# Reading a nanobody interface with a UBN2_3 domain protein

The target is a UBN2_3 domain-containing protein from asterid plants, and the sequence shown may be one domain of it. Its binding site is mostly helical, with a hydrophobic patch flanked by charged side chains.

Target: MASRAPCTFNIGNQTSTIETLTGTNFKRWKEDIGIQLGLMDLDIVLRKDEFPKPTEQSSIDEKAKYEKWKRVNCLCLMIIKRSISHNLIGALPEIEKAKKFFDDIAEKYQVI

Starting nanobody: EVQLVESGGGLVQAGGSLRLSCVASGITISDLFMAWYRQPPGNERDWVATILGERTVYADSVKGRFTVSRDNAKNTLYLQMNSLEPEDTATYYCWDKDNDIWGQGTLVTVSS

Folding the sequences together gives this model.
């Protein structure tokens, strides 16, 4: 396909419906999200901490890396939230870092 | 030391089948983001399929013909390729995204 549509990601193209998170559904949900984020190369923000905020001494390259990290974090967070039902998302805290948000969901819904 | 070693490639006639293996050493692959890629002669590597946990996804060009599976006891990832077409001719690579490790590849040639 020759499409070069900018800023497009395929979370809305999934054939599966978003299921309410339960003990029996969490593992599948986590795997599905992990695959989506990995295919879009957005999963790094779930594995690594935020880049240090730039200062006046920071190079142009360091500033660009921080802005890219912020954009990837925002996209990652949006994708995770869209995979959670409206009723359930309303009961979750507002968290700006995708890694913390994802880890908190895992801790809350993980079946051990 | 982490290594991935592909095997099972060869010459096969169109309509035939092959099963590729990717044996991992130095890591346990059971919960890793693993993928198969292929590089047709003179072209770039193209994504073929991904597995994470029990979830698999496939490129449209191989859906219904290729199946990824994992044997945790043998620490081996498989790619079952059925109904092969000349367009499937490529060097096939397995990839461990979590550790960013590639195998050396195994050549599949599909003749008409």
């Amino acid at each position: 396909m020759a499409s070069r549509a900018p800023c497009t990601f395929n979370i809305g193209n999934q054939t599966s419906t978003i299921e309410t998170l339960t003990g029996t559904n969490f593992k599948r949900w986590k795997e599905d999200i992990g695959i989506q984020l990995g295919l879009m190369d957005l999963d790094i923000v779930l594995r690594k901490d935020e880049f240090p905020k730039p200062t006046e001494q920071s190079s142009i390259d360091e500033k660009a890396k921080y802005e890219k990290w912020k954009r990837v974090n925002c996209l990652c967070l949006m994708i995770i939230k869209r995979s959670i039902s409206h009723n359930l998302i309303g009961a979750l805290p507002e968290i700006e870092k995708a890694k913390k948000f994802f880890d908190d969901i895992a801790e809350k819904y993980q079946v051990i | 030391e982490v290594q991935l070693v592909e095997s099972g490639g060869g010459l096969v006639q169109a309509g035939g089948s092959l099963r590729l293996s990717c044996v991992a050493s130095g890591i346990t692959i059971s919960d890793l983001f693993m993928a198969w890629y292929r590089q047709p002669p003179g072209n770039e590597r193209d994504w073929v399929a991904t597995i994470l946990g029990e979830r698999t996804v496939y490129a449209d060009s191989v859906k219904g013909r290729f199946t990824v599976s994992r044997d945790n006891a043998k620490n081996t990832l498989y790619l079952q390729m059925n109904s092969l077409e000349p367009e499937d001719t490529a060097t096939y690579y397995c990839w461990d995204k979590d550790n960013d490790i590639w195998g050396q590849g195994t050549l599949v040639t599909v003749s008409s």

Numbering is sequential along each chain rather than following an antibody scheme. All structures and outcomes here are computed, not measured, so real binding may differ.

At the start, the binder's Phe33, Trp47, Thr50, Leu52 and Val57 gather around the target's Ile35, Gly38 and Leu39, while binder Glu54, Arg55 and Lys97 form salt bridges. Changes are always in the binder, and each mutant is compared with the parent sequence, the best design so far.

## 1. Phe33Leu/Thr56Val

Should Phe33Leu/Thr56Val be prioritized for making?

Prediction: Yes, binding rises, and this becomes the parent sequence. In CDR1, the smaller Leu33 keeps the contact with target Ile35 but gives up Gly38 and Leu39. In CDR2, Val56 only grazes Ile35, as threonine does. Binder Asp98 also gains a salt bridge to target Arg47. The binder may settle differently, but neither change can be credited alone.

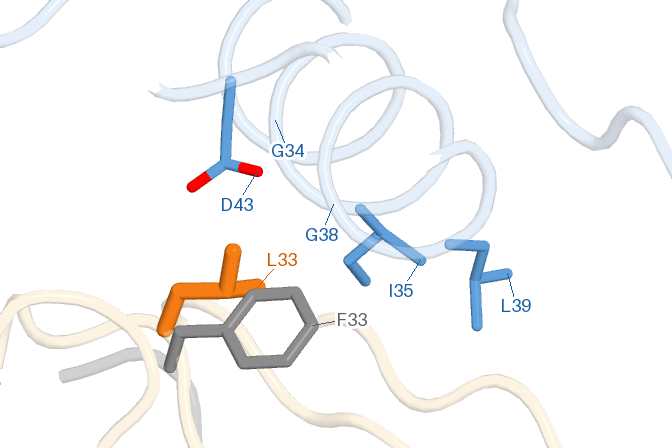
Phe33Leu near target Ile35, Gly38 and Leu39, with the old side chain gray, the new one orange and target residues blue. Each close-up shows one of several predicted models, with close polar atoms joined by dashes; the discussion ignores those that don't recur across predictions.

## 2. Leu33Phe/Leu52Tyr

Does Leu33Phe/Leu52Tyr help or hurt binding?

Prediction: It hurts greatly. In the parent sequence, both leucines touch target Ile35, and Leu52 in CDR2 also covers Glu31 and Gly34. The mutant has no reliable pose. Two rings may crowd this stretch of helix, though no contacts are available to confirm it.

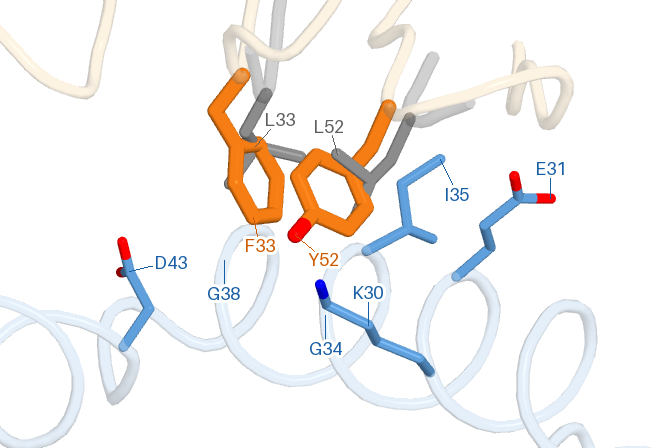
Leu33Phe/Leu52Tyr beside target Glu31, Gly34 and Ile35.

## 3. Thr50Val/Leu52Tyr

What is the verdict on Thr50Val/Leu52Tyr?

Prediction: Unfavorable, with weaker binding. Val50 in CDR2 replaces a hydroxyl with a methyl and touches target Leu39 as well as Ile35. Tyr52 retains leucine's contacts with Glu31, Gly34 and Ile35. These contacts do not explain the decline, and either change could be responsible.

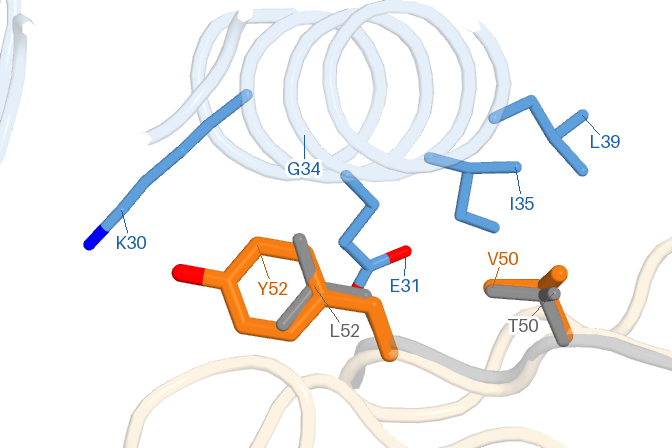
Thr50Val/Leu52Tyr with target Glu31, Gly34, Ile35 and Leu39.

## 4. Leu33Phe/Leu52Phe

Does binding survive Leu33Phe/Leu52Phe intact?

Prediction: No, it weakens sharply. Both leucines on target Ile35 again become aromatic, and the model cannot place the binder with confidence. Tyrosine's hydroxyl is therefore unlikely to be the whole problem in mutant 2.

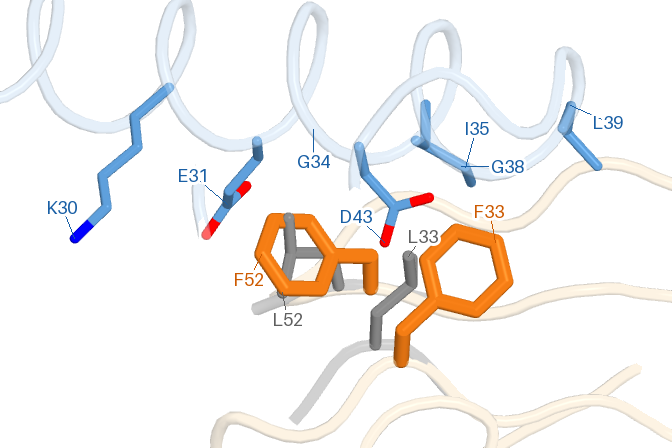
Leu33Phe/Leu52Phe near target Gly34, Ile35 and Gly38.

## 5. Glu54Pro/Arg55Gly

Does Glu54Pro/Arg55Gly strengthen or weaken the complex?

Prediction: It weakens it severely. In the parent's CDR2, Glu54 pairs with target Lys27 and makes a backbone hydrogen bond to Glu31. Arg55 pairs with Asp32 and rests against Arg28 and Glu31. No dependable pose remains. Proline and glycine remove both charges and may also reshape the loop.

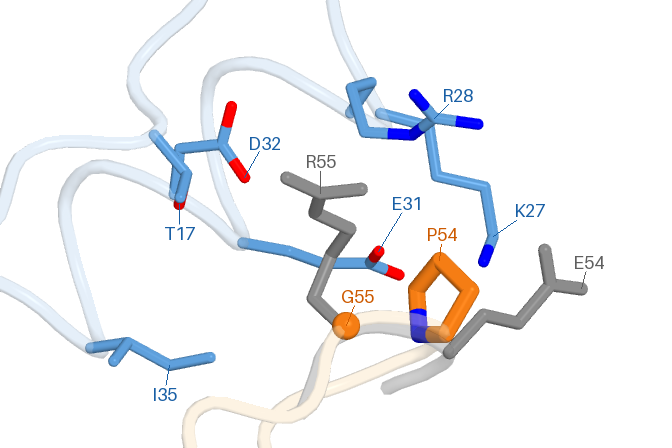
Glu54Pro/Arg55Gly laid onto the earlier design's pose, near target Lys27, Arg28, Glu31 and Asp32.

## 6. Asp98Ser

How does Asp98Ser alter the interaction?

Prediction: It leaves it essentially unaltered, and the parent sequence stays. Serine at this CDR3 position keeps the backbone hydrogen bond to target Arg47. It loses the salt bridge to that residue, but also removes a negative charge near target Asp43. The two effects may cancel.

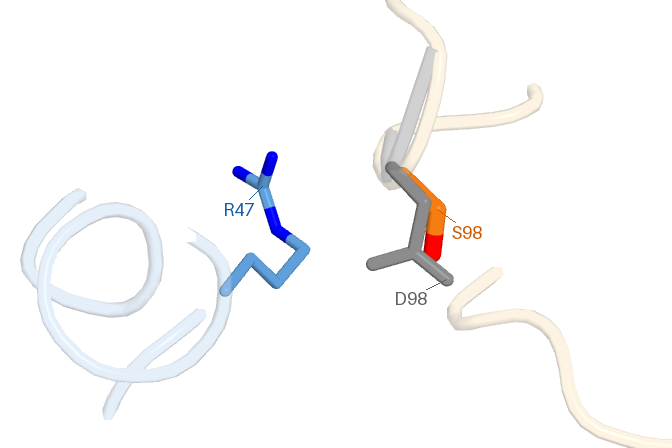
Asp98Ser beside target Arg47, with the old binder laid onto the new pose.

## 7. Leu33Phe/Gly53Tyr

Does Leu33Phe/Gly53Tyr deserve priority?

Prediction: No, binding falls steeply. In the parent sequence, Leu33 meets target Ile35 and Gly53 in CDR2 just brushes Glu31. With rings at both positions, the pose is uncertain. Added bulk is a plausible cause, but Phe33 cannot take the blame alone, since the starting design docks with it.

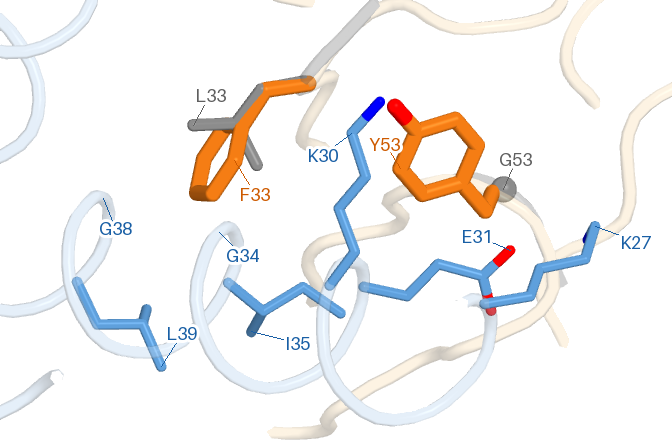
Leu33Phe/Gly53Tyr laid onto the earlier design's pose, near target Glu31, Gly34 and Ile35.

## 8. Val57Arg

Is Val57Arg a help or a hindrance?

Prediction: It helps binding, and this is the new parent sequence. Valine in CDR2 reaches only target Ile35. Arginine lies against Ile35, Leu39 and Thr17 and forms hydrogen bonds with Thr17 and Gln36. Its long stem appears to suit the hydrophobic patch while its tip reaches the polar rim.

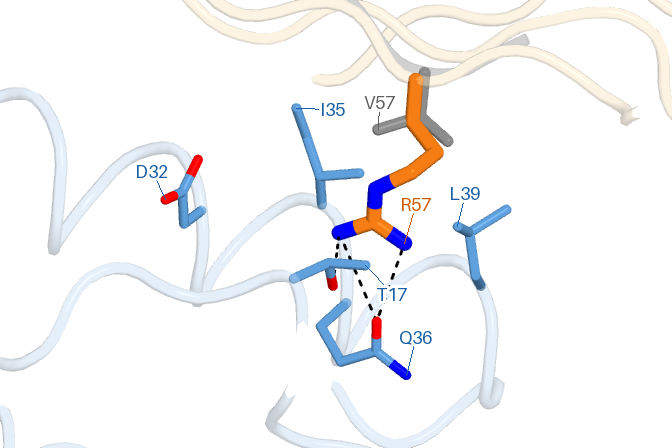
Val57Arg among target Thr17, Ile35, Gln36 and Leu39.

## 9. Arg55Ile

What is the binding verdict on Arg55Ile?

Prediction: Strongly unfavorable. Arg55 now forms salt bridges with target Glu19 and Asp32. Isoleucine keeps the packing on Arg28 and Glu31, adds Ile35 and removes a like charge near Arg28, while binder Asp98 gains a backbone hydrogen bond to Arg47. The lost salt bridges apparently outweigh all of this, which also fits mutant 5.

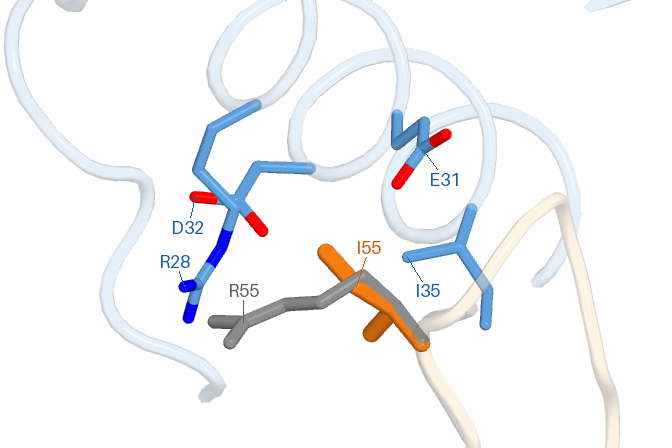
Arg55Ile near target Arg28, Glu31, Asp32 and Ile35, with the old binder laid onto the new pose.

## 10. Leu52Phe

Does binding hold up under Leu52Phe?

Prediction: Yes, it is about the same, and Leu52 is retained. Phenylalanine covers the same target residues, Glu31, Gly34 and Ile35. A ring is thus tolerated here, suggesting that mutant 4 suffers from its pairing with Phe33, although the parent sequence has since gained Arg57.

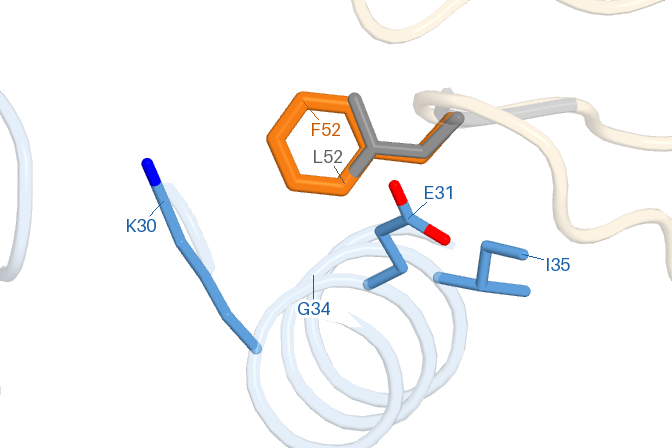
Leu52Phe against target Glu31, Gly34 and Ile35.

## 11. Val56Ile

Does Val56Ile make the complex stronger or weaker?

Prediction: Neither, so Val56 stays. Both side chains make only glancing contact with target Ile35, and the extra carbon seems to find nothing more to bury.

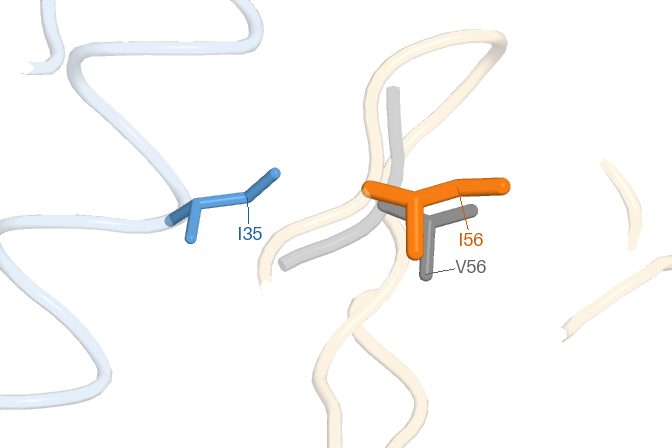
Val56Ile beside target Ile35.

## 12. Thr50Ser/Arg57Gly

How does Thr50Ser/Arg57Gly affect the interaction?

Prediction: It is greatly diminished. Serine lacks the methyl of Thr50, which sits on target Ile35. Glycine removes the side chain that reaches Thr17, Ile35, Gln36 and Leu39. No trustworthy pose emerges. Stripping cover from the hydrophobic patch is a likely cause, though the two changes are not separated.

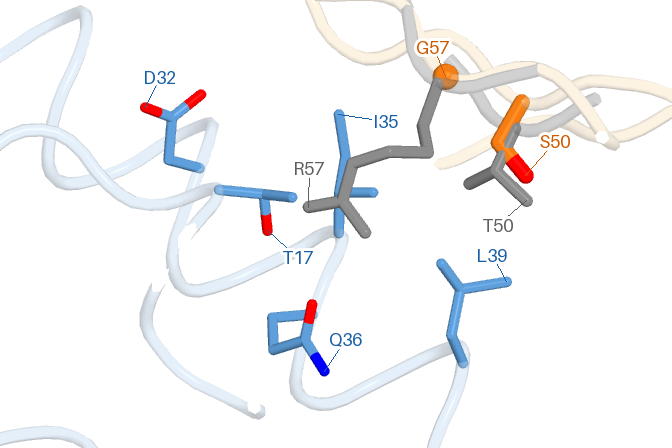
Thr50Ser/Arg57Gly laid onto the earlier design's pose, near target Thr17, Ile35, Gln36 and Leu39.

## 13. Asp98Tyr

Should Asp98Tyr be prioritized?

Prediction: Yes, binding rises, and the change joins the parent sequence. Tyrosine trades the salt bridge to target Arg47 for packing against Arg47 and Asp43, and removes the like charge beside Asp43. Meanwhile, binder Lys97 comes close to the positive Arg47, and Leu33 leaves Ile35. Since serine removes the charge without benefit, the ring's packing probably supplies the gain.

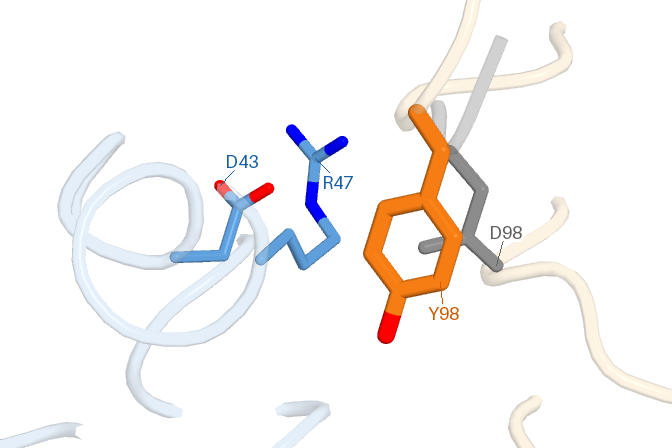
Asp98Tyr with target Asp43 and Arg47.

## 14. Gly53Asp

Does Gly53Asp help or hurt?

Prediction: It hurts binding. Where glycine hardly meets target Glu31, aspartate presses a negative charge against it. Binder Glu54 also ends up near that acid, and Leu52 loses contact with it, although Arg55 gains Ile35. Repulsion probably contributes. Limited room for a side chain would fit both this result and mutant 7.

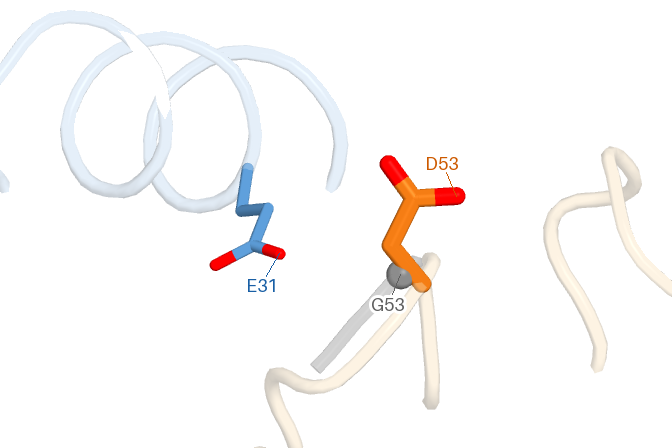
Gly53Asp next to target Glu31.

## 15. Leu52Ile

What is the verdict on Leu52Ile?

Prediction: Unfavorable, as binding weakens. Isoleucine keeps target Glu31 and Ile35 but misses Gly34, and binder Arg57 loses Leu39. Branching nearer the backbone may fit this helix less well than leucine or phenylalanine does. Reaching Gly34 is no guarantee, however, since Tyr52 does so in mutant 3.

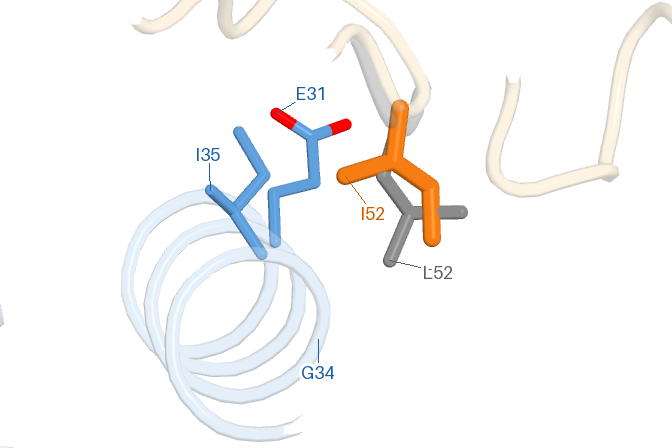
Leu52Ile by target Glu31, Gly34 and Ile35.

## 16. Arg57Lys/Lys97Arg

Does binding survive Arg57Lys/Lys97Arg intact?

Prediction: No, it weakens. Lys57 keeps target Ile35 and gains a salt bridge to Asp32, but loses Thr17, Gln36 and Leu39. In CDR3, Arg97 preserves the salt bridges to Asp41 and Asp43 while its packing shifts from Asp41 to Gly38. Binder Tyr98 loses Asp43. Neither change is isolated, but conserving charge does not conserve the contacts.

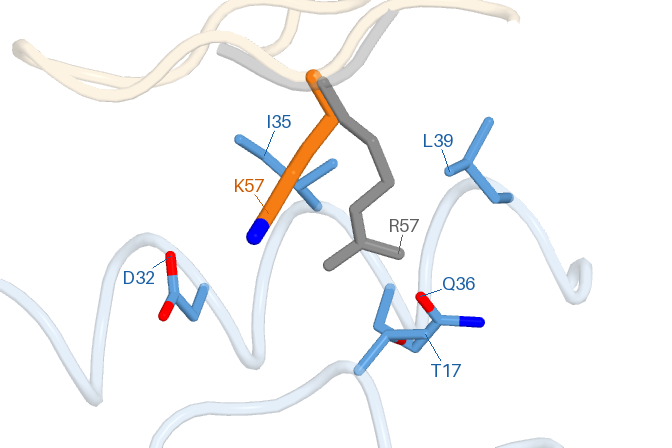
Arg57Lys among target Thr17, Asp32, Ile35, Gln36 and Leu39.

## What the target wants from a binder

The best design overall is mutant 13, carrying Phe33Leu/Thr56Val/Val57Arg/Asp98Tyr. It has a confidently modelled interface and is predicted to bind far better than the start.

Final nanobody: EVQLVESGGGLVQAGGSLRLSCVASGITISDLLMAWYRQPPGNERDWVATILGERVRYADSVKGRFTVSRDNAKNTLYLQMNSLEPEDTATYYCWDKYNDIWGQGTLVTVSS

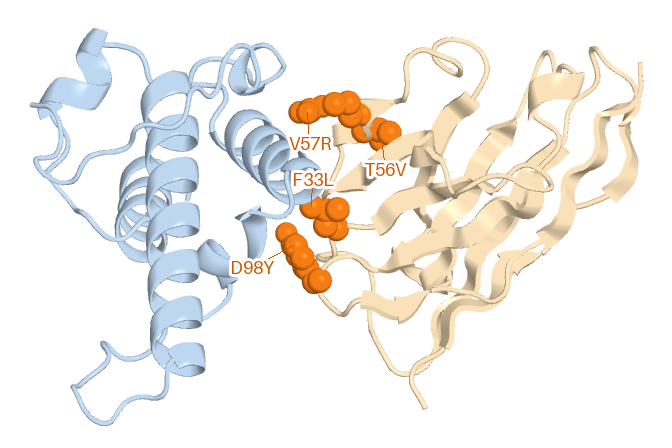
The final complex, with the target pale blue, the binder pale orange and side chains that differ from the start as orange spheres.

The predictions favor close cover of the target's hydrophobic patch. Binder Thr50 sits on Ile35, framework Trp47 (never varied) on Leu39, and leucine or phenylalanine at 52 spans Glu31, Gly34 and Ile35. Arginine at 57 links the patch to Thr17 and Gln36. Position 56 accepts valine or isoleucine.

Around the patch, they favor positive side chains facing the target's acids: Arg55 for Glu19 and Asp32, and Lys97 for Asp41 and Asp43. At 98, tyrosine packing against target Asp43 and Arg47 is preferred to aspartate or serine.

They argue against removing the charge at 55, placing an acid at 53, using isoleucine at 52, shrinking 50 and 57 together, or pairing Phe33 with another ring at 52 or 53.